Nanobody edits against thymidine kinase

The surface of thymidine kinase covered by this nanobody consisted of several helices and their neighbouring loops, with charged and polar side chains set among aromatic and aliphatic ones. All structures and binding changes described here were computed from modelled interfaces, and none was measured.

Target sequence: MKYVGRLDVEMGGMFSGKSEELIRKCRRAEIAGNKVQVFKPKLDDRYSDTEVVTHYGRSIECEVVTNSQDLYRRVQPDTSVVAIDEVQFFDDRIYEIIMHLKRDKGIDVIVAGLDMWASGEPVMIVAKLAAVSNDVQKFHAVCQDTGEDAYISYCTVEKDGDVLVGGTDKYIALSEKAYLKRLNK

Starting nanobody: DVQLVESGGGLVQPGGSLRLSCAYSGSTISNGGIDWYRQAPGKERELVAGIGKTYNPYADSTNYADSVKGRFTISRDSAKNTVYLQMNSLKPEDTAVYYCNALIVTVGDIEDYWGQGTQVTVSS

The two are predicted to dock like this:
Amino acid sequence: MKYVGRLDVEMGGMFSGKSEELIRKCRRAEIAGNKVQVFKPKLDDRYSDTEVVTHYGRSIECEVVTNSQDLYRRVQPDTSVVAIDEVQFFDDRIYEIIMHLKRDKGIDVIVAGLDMWASGEPVMIVAKLAAVSNDVQKFHAVCQDTGEDAYISYCTVEKDGDVLVGGTDKYIALSEKAYLKRLNK
Amino acid sequence: DVQLVESGGGLVQPGGSLRLSCAYSGSTISNGGIDWYRQAPGKERELVAGIGKTYNPYADSTNYADSVKGRFTISRDSAKNTVYLQMNSLKPEDTAVYYCNALIVTVGDIEDYWGQGTQVTVSS
């Protein structure tokens, strides 16, 4: 019987700690002797970053890929762990590719992604991966307005669509109560 | 059972335009993704553009290599089972054989389908 890899899902809003957990799992896998490849999607032509970086200053080098098939083609034959940050920004081919890596190539897969859009609507690819995964962690931040657990990544600037890539300069973490309060202004 | 057939290549002057077509067949491609690659003489095959779907909203998702962004446009006509690559402002460095490609997940495997290629030559 051939080895079947694991799928671990780290989900939550911005500032929630999901990327820290992805880095932590990757580093432990490296210590255990695994070859780890870390991927993220290309989001901005001028400012492509070759690292996954957390607000605590931890980082890990990554490969920036154009789409889901590009990711697959870059996986090396001797890789035993694949980590994917910002999984929600891939096209829908990412699901079948992750399942193939896990089930057919025996690769352990770790994904990190948003659980909700700024609108509060679920991020469906992350929900789908969570449902079929071996382990799911749902993270939360601290609400900027109240200090409660925060689940909403609220955009503080004028939005240009449903998704805006940015950090603490454009988003704050809010509880649902604080979020609804701001909408009712 | 999966077939990909490219057409529309040819000779064009710098600054000109061409539209490539990738006609596809096979039941699994209609909702999947198709990528365009190119290979210049003496070089490795490189990704040019891809088209897939998003989850929300369920719509076409397009992506481009840096070297072609703003000049090339990928699109799909699902009624005709065809993906197009509109190539504008062509440069001599765009000269290559252009291939369409699909990776198809099957039970227990992943299959890699390529078309035969179509030559694009940009020359004065």

Numbering is sequential along each chain and follows no antibody scheme. Every edit was to the binder, and each mutant was made from, and compared with, the best design so far.

Y58L replaced a CDR2 tyrosine that only grazed target D92. The edit was predicted to weaken binding. Leucine found no stable contact, and binder N56 lost its packing against target M124. The ring may have supported the loop's shape, since its own contact explained little.

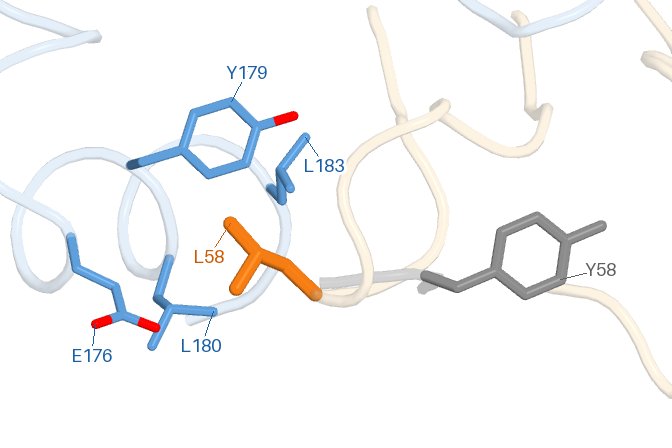
Y58L, with the old binder laid onto the new pose near target E176, Y179, L180 and L183 (old side chain gray, new orange, target blue). In every panel, a dashed line is a polar contact in that particular model; the text goes by what most predictions agree on, which may be fewer bonds.

D35H, D109Y and I110H came together. In CDR1, D35 had hydrogen-bonded to target N67 and Q69 and formed a salt bridge with R93. In CDR3, D109 had brushed target H100 and D104, while I110 lay against Y72 and H100. The combination was predicted to be deleterious. H35 kept the hydrogen bonds without the salt bridge, Y109 remained peripheral, and H110 made only faint contact. Losing either the charge pair or the hydrophobic packing could have been responsible.

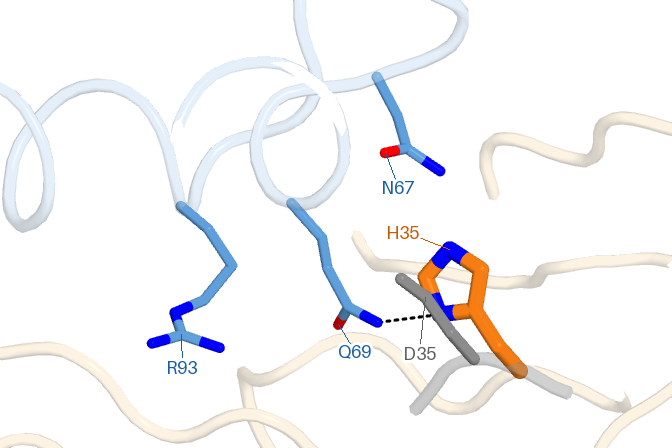
D35H beside target N67, Q69 and R93.

Another mutant combined I51Y, L103I and G108H. Binder I51 had no lasting target contact and G108 skimmed target D104, while L103 rested against target Q69 and Y72, its backbone hydrogen-bonded to Q69. Binding was predicted to weaken sharply. The complex could not be modelled reliably, so no single edit could be blamed.

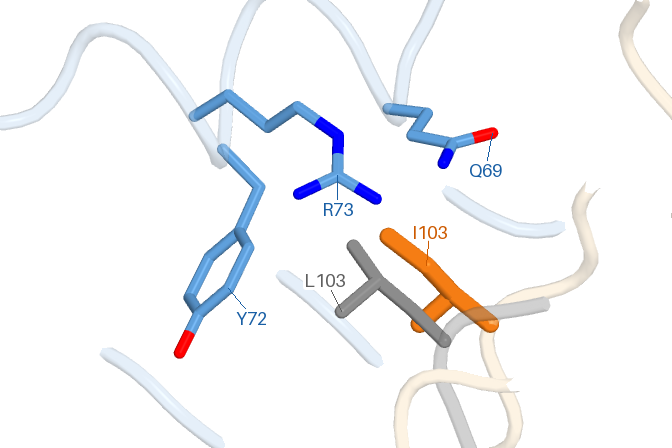
L103I with target Q69, Y72 and R73.

G33Q, N101E and I110H altered a glycine lightly touching target Q69 and R93, an asparagine hydrogen-bonded to target Q69 and R73, and the isoleucine against target Y72 and H100. This set was predicted to be strongly deleterious. No dependable pose emerged, leaving crowding around target Q69 as just one possible cause.

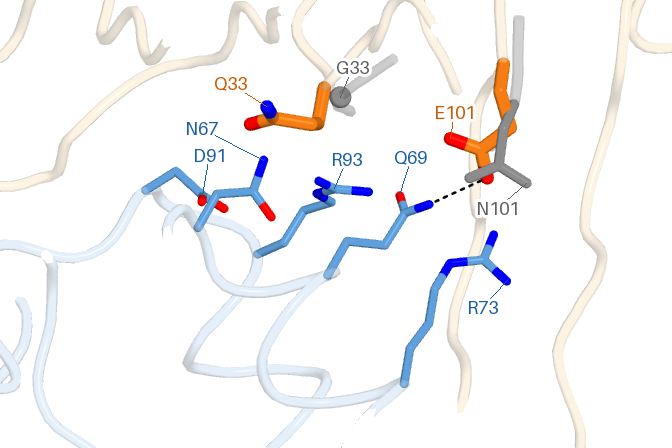
N101E and G33Q among target N67, Q69, R73, D91 and R93.

L103Y alone changed the CDR3 leucine lying against target Q69 and Y72. It was predicted to weaken binding greatly. The binder's placement became uncertain, perhaps because a rigid aromatic ring was too large for the space against this helix.

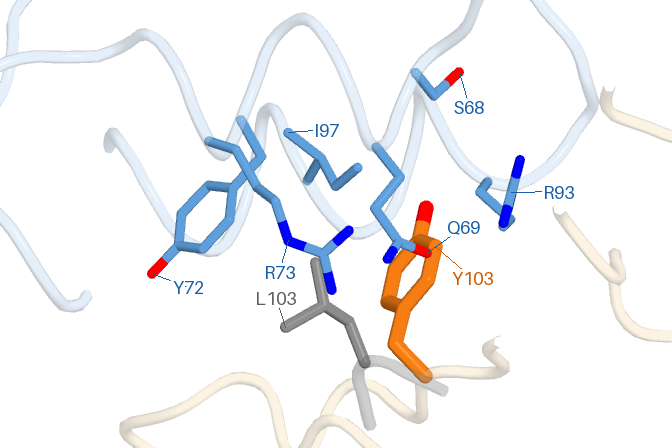
L103Y with target Q69, Y72, R73, R93 and I97.

V105L enlarged a CDR3 valine that sat against target E96. The predicted effect was deleterious. Leucine reached target H100 as well as E96, but packing was lost between binder L103 and target Y72, and between binder L47 and target D70. The added bulk may have displaced contacts elsewhere.

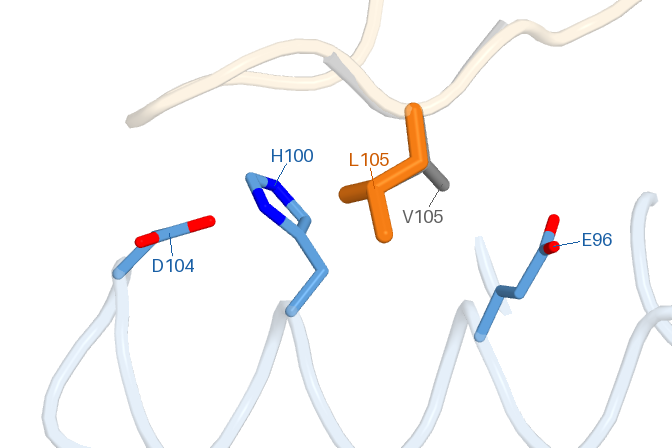
V105L near target E96, H100 and D104.

N56D put a negative charge on a CDR2 residue that had hydrogen-bonded to the backbone of target P122 and leaned on M124. It was predicted to strengthen binding and was carried forward. Aspartate kept the M124 contact, although the P122 bond disappeared, as did one from binder Y55 to the backbone of target D92. These contacts did not explain the gain; an electrostatic benefit was one possibility.

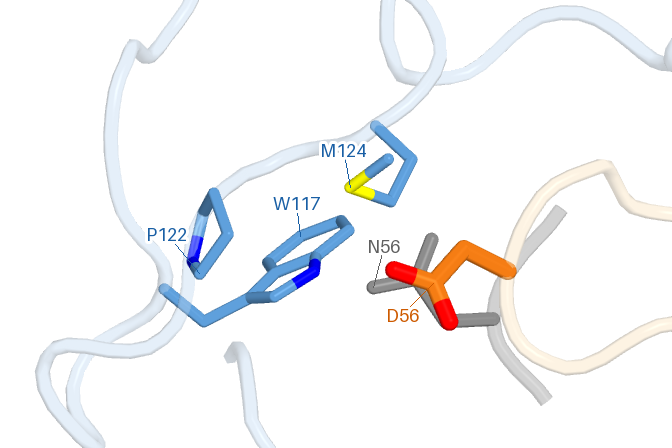
N56D beside target W117, P122 and M124.

T54N exchanged a CDR2 threonine in marginal contact with target D92. The edit was predicted to be neutral and was not kept. Asparagine had no persistent partner, and binder V105 lost packing against target H100. Position 54 probably contributed little directly.

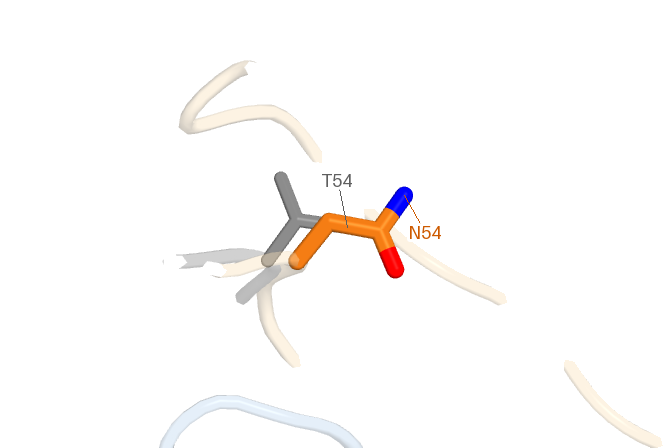
T54N, with no target residue close enough to draw.

Y58R, N101I and I110P replaced the tyrosine grazing target D92, the asparagine bonded to target Q69 and R73, and the isoleucine against target Y72 and H100. Together they were predicted to weaken binding severely, and no trustworthy pose was found. Isoleucine cannot make side-chain hydrogen bonds and proline restricts the backbone, so either might have disrupted CDR3, but the edits were not separated.

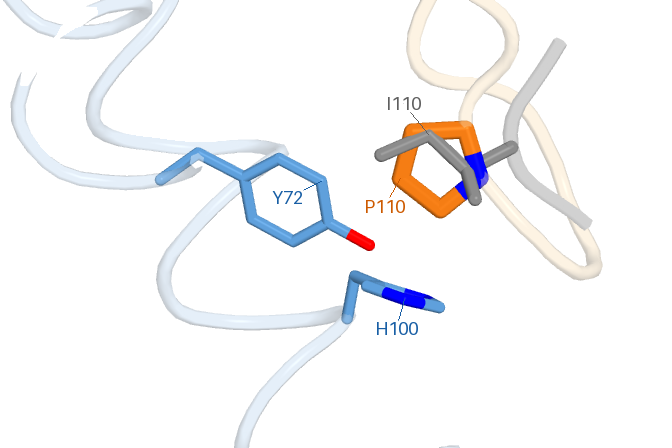
I110P with target Y72 and H100.

I110V trimmed one carbon from the side chain resting on target Y72 and H100. Predicted to be beneficial, it joined N56D in the best design so far. Valine kept both contacts. Binder D35 gained packing and Y37 a hydrogen bond with target Q69, while binder V105 traded target E96 for Y72. A smaller hydrophobic residue may have let its neighbours settle closer.

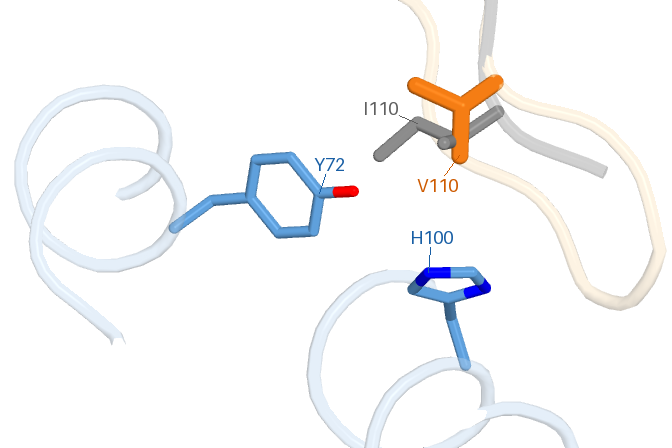
I110V with target Y72 and H100.

Y58H swapped the tyrosine at the edge of target D92 for a smaller ring. Predicted binding was essentially unchanged, and tyrosine stayed. Histidine touched D92 just as lightly, and the backbone of binder L103 gained a hydrogen bond to target Q69. Alongside Y58L, this suggested that a flat ring suited the position better than an aliphatic chain.

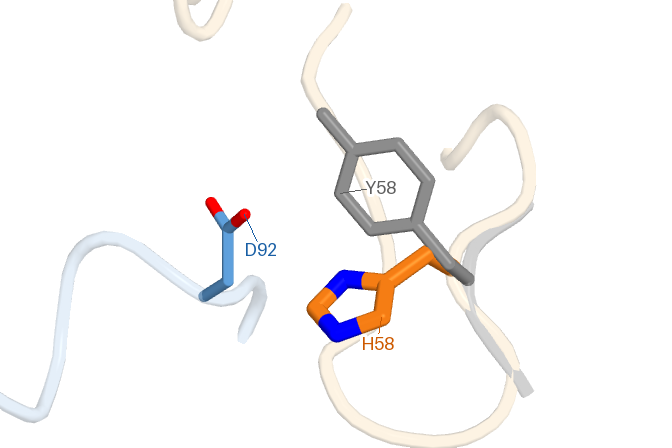
Y58H near target D92.

G33A, N101S and V105F were applied together. Binder G33 had brushed target R93, N101 had bonded to target Q69 and R73, and V105 now lay against target Y72, I97 and H100. The mutant was predicted to weaken binding. Serine retained only the R73 bond, and phenylalanine packed against target R93, E96 and I97. Binder D35 lost its salt bridge to R93, and Y37 its bond to Q69. Disruption of this polar network was a plausible cause, though no edit was isolated.

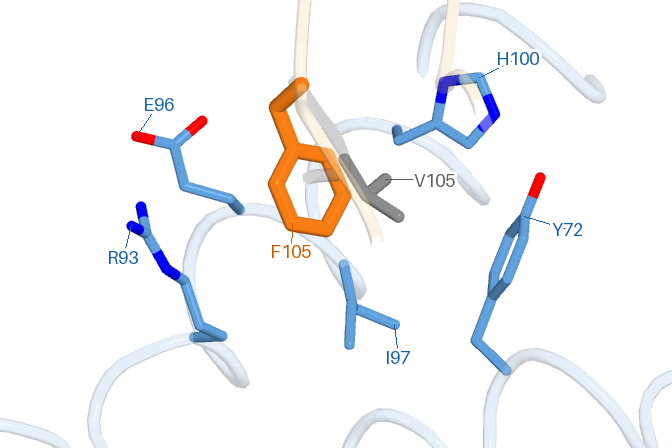
V105F among target Y72, R93, E96, I97 and H100.

T54N, P57T and L103M changed a threonine skimming target D92, a proline without a regular target partner, and the leucine now against target Q69, Y72 and R73. The trio was predicted to strengthen binding, and all three were retained. Methionine kept the leucine's partners, and neither N54 nor T57 held a contact, but binder D56 gained packing and a hydrogen bond with target W117. Removing proline might have freed CDR2, or flexible methionine might have fitted better. T54N alone had earlier been predicted neutral, but the credit remained unresolved.

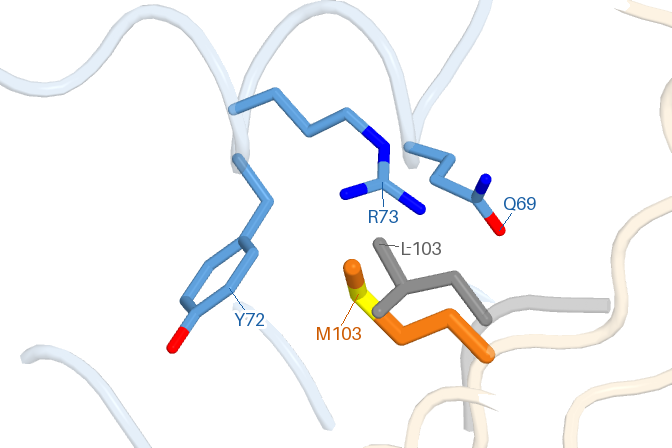
L103M with target Q69, Y72 and R73.

N101G removed the side chain that hydrogen-bonded to target Q69 and R73. This was predicted to be deleterious. Glycine made no lasting contact, and binder V107 lost its packing against target M99 and R103, while V105 exchanged target I97 for E96. The amide probably both held the helix and helped position CDR3.

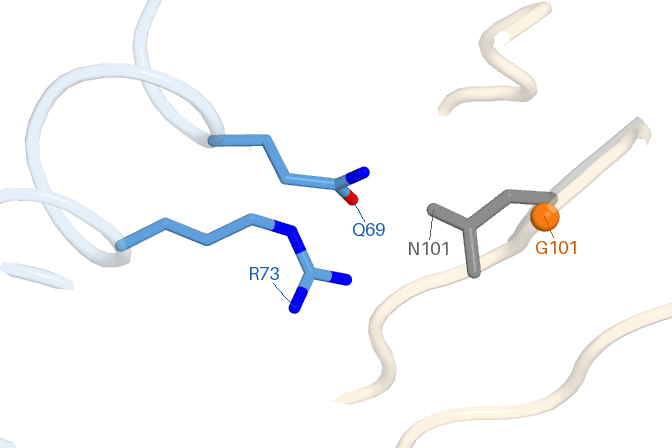
N101G beside target Q69 and R73.

I34Y, D35L and G52K replaced an isoleucine grazing target R93, the aspartate paired with target Q69 and R93, and a glycine just reaching target D91. The prediction was strongly deleterious, with no reliable placement of the binder. Leucine could not supply aspartate's polar interactions, although added bulk at either other position might also have mattered.

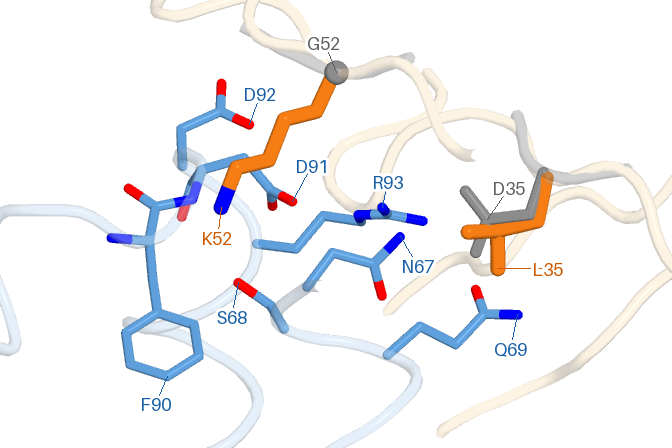
D35L and G52K, with the mutant laid onto the earlier pose near target N67, Q69, D91, D92 and R93.

The best design overall carried T54N, N56D, P57T, L103M and I110V. Its interface was modelled with confidence, and it was predicted to bind far more strongly than the starting nanobody.

Final sequence: DVQLVESGGGLVQPGGSLRLSCAYSGSTISNGGIDWYRQAPGKERELVAGIGKNYDTYADSTNYADSVKGRFTISRDSAKNTVYLQMNSLKPEDTAVYYCNAMIVTVGDVEDYWGQGTQVTVSS

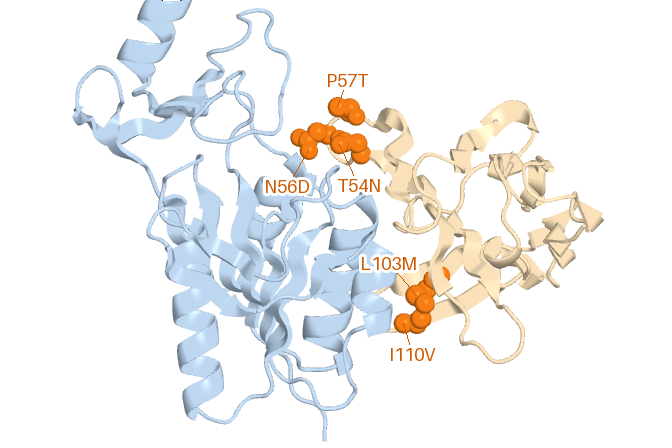
The final complex, with the target pale blue, the binder pale orange and side chains that differ from the start as orange spheres.

The predictions favored a polar network around target Q69, R73 and R93, supplied by binder carboxylates at 35 and 112, an amide at 101 and a tyrosine at 37. Beside it, the patch around target Y72, I97 and H100 suited modest hydrophobic side chains: methionine or leucine at binder position 103, and valine at 105 and 110. In CDR2, the favored design placed aspartate at 56 against target W117 and M124, with binder Y55 against target I125 and K128. The framework contributed too, with L47 and N63 covering target T66, and binder D66 and K69 pairing with target K42 and D44, respectively.

Single edits argued against tyrosine at binder position 103, extra bulk at 105, removing the side chain at 101, and replacing the ring at 58 with leucine. Replacing D35 or putting histidine or proline at 110 also looked unfavorable, although those predictions came only from combined edits.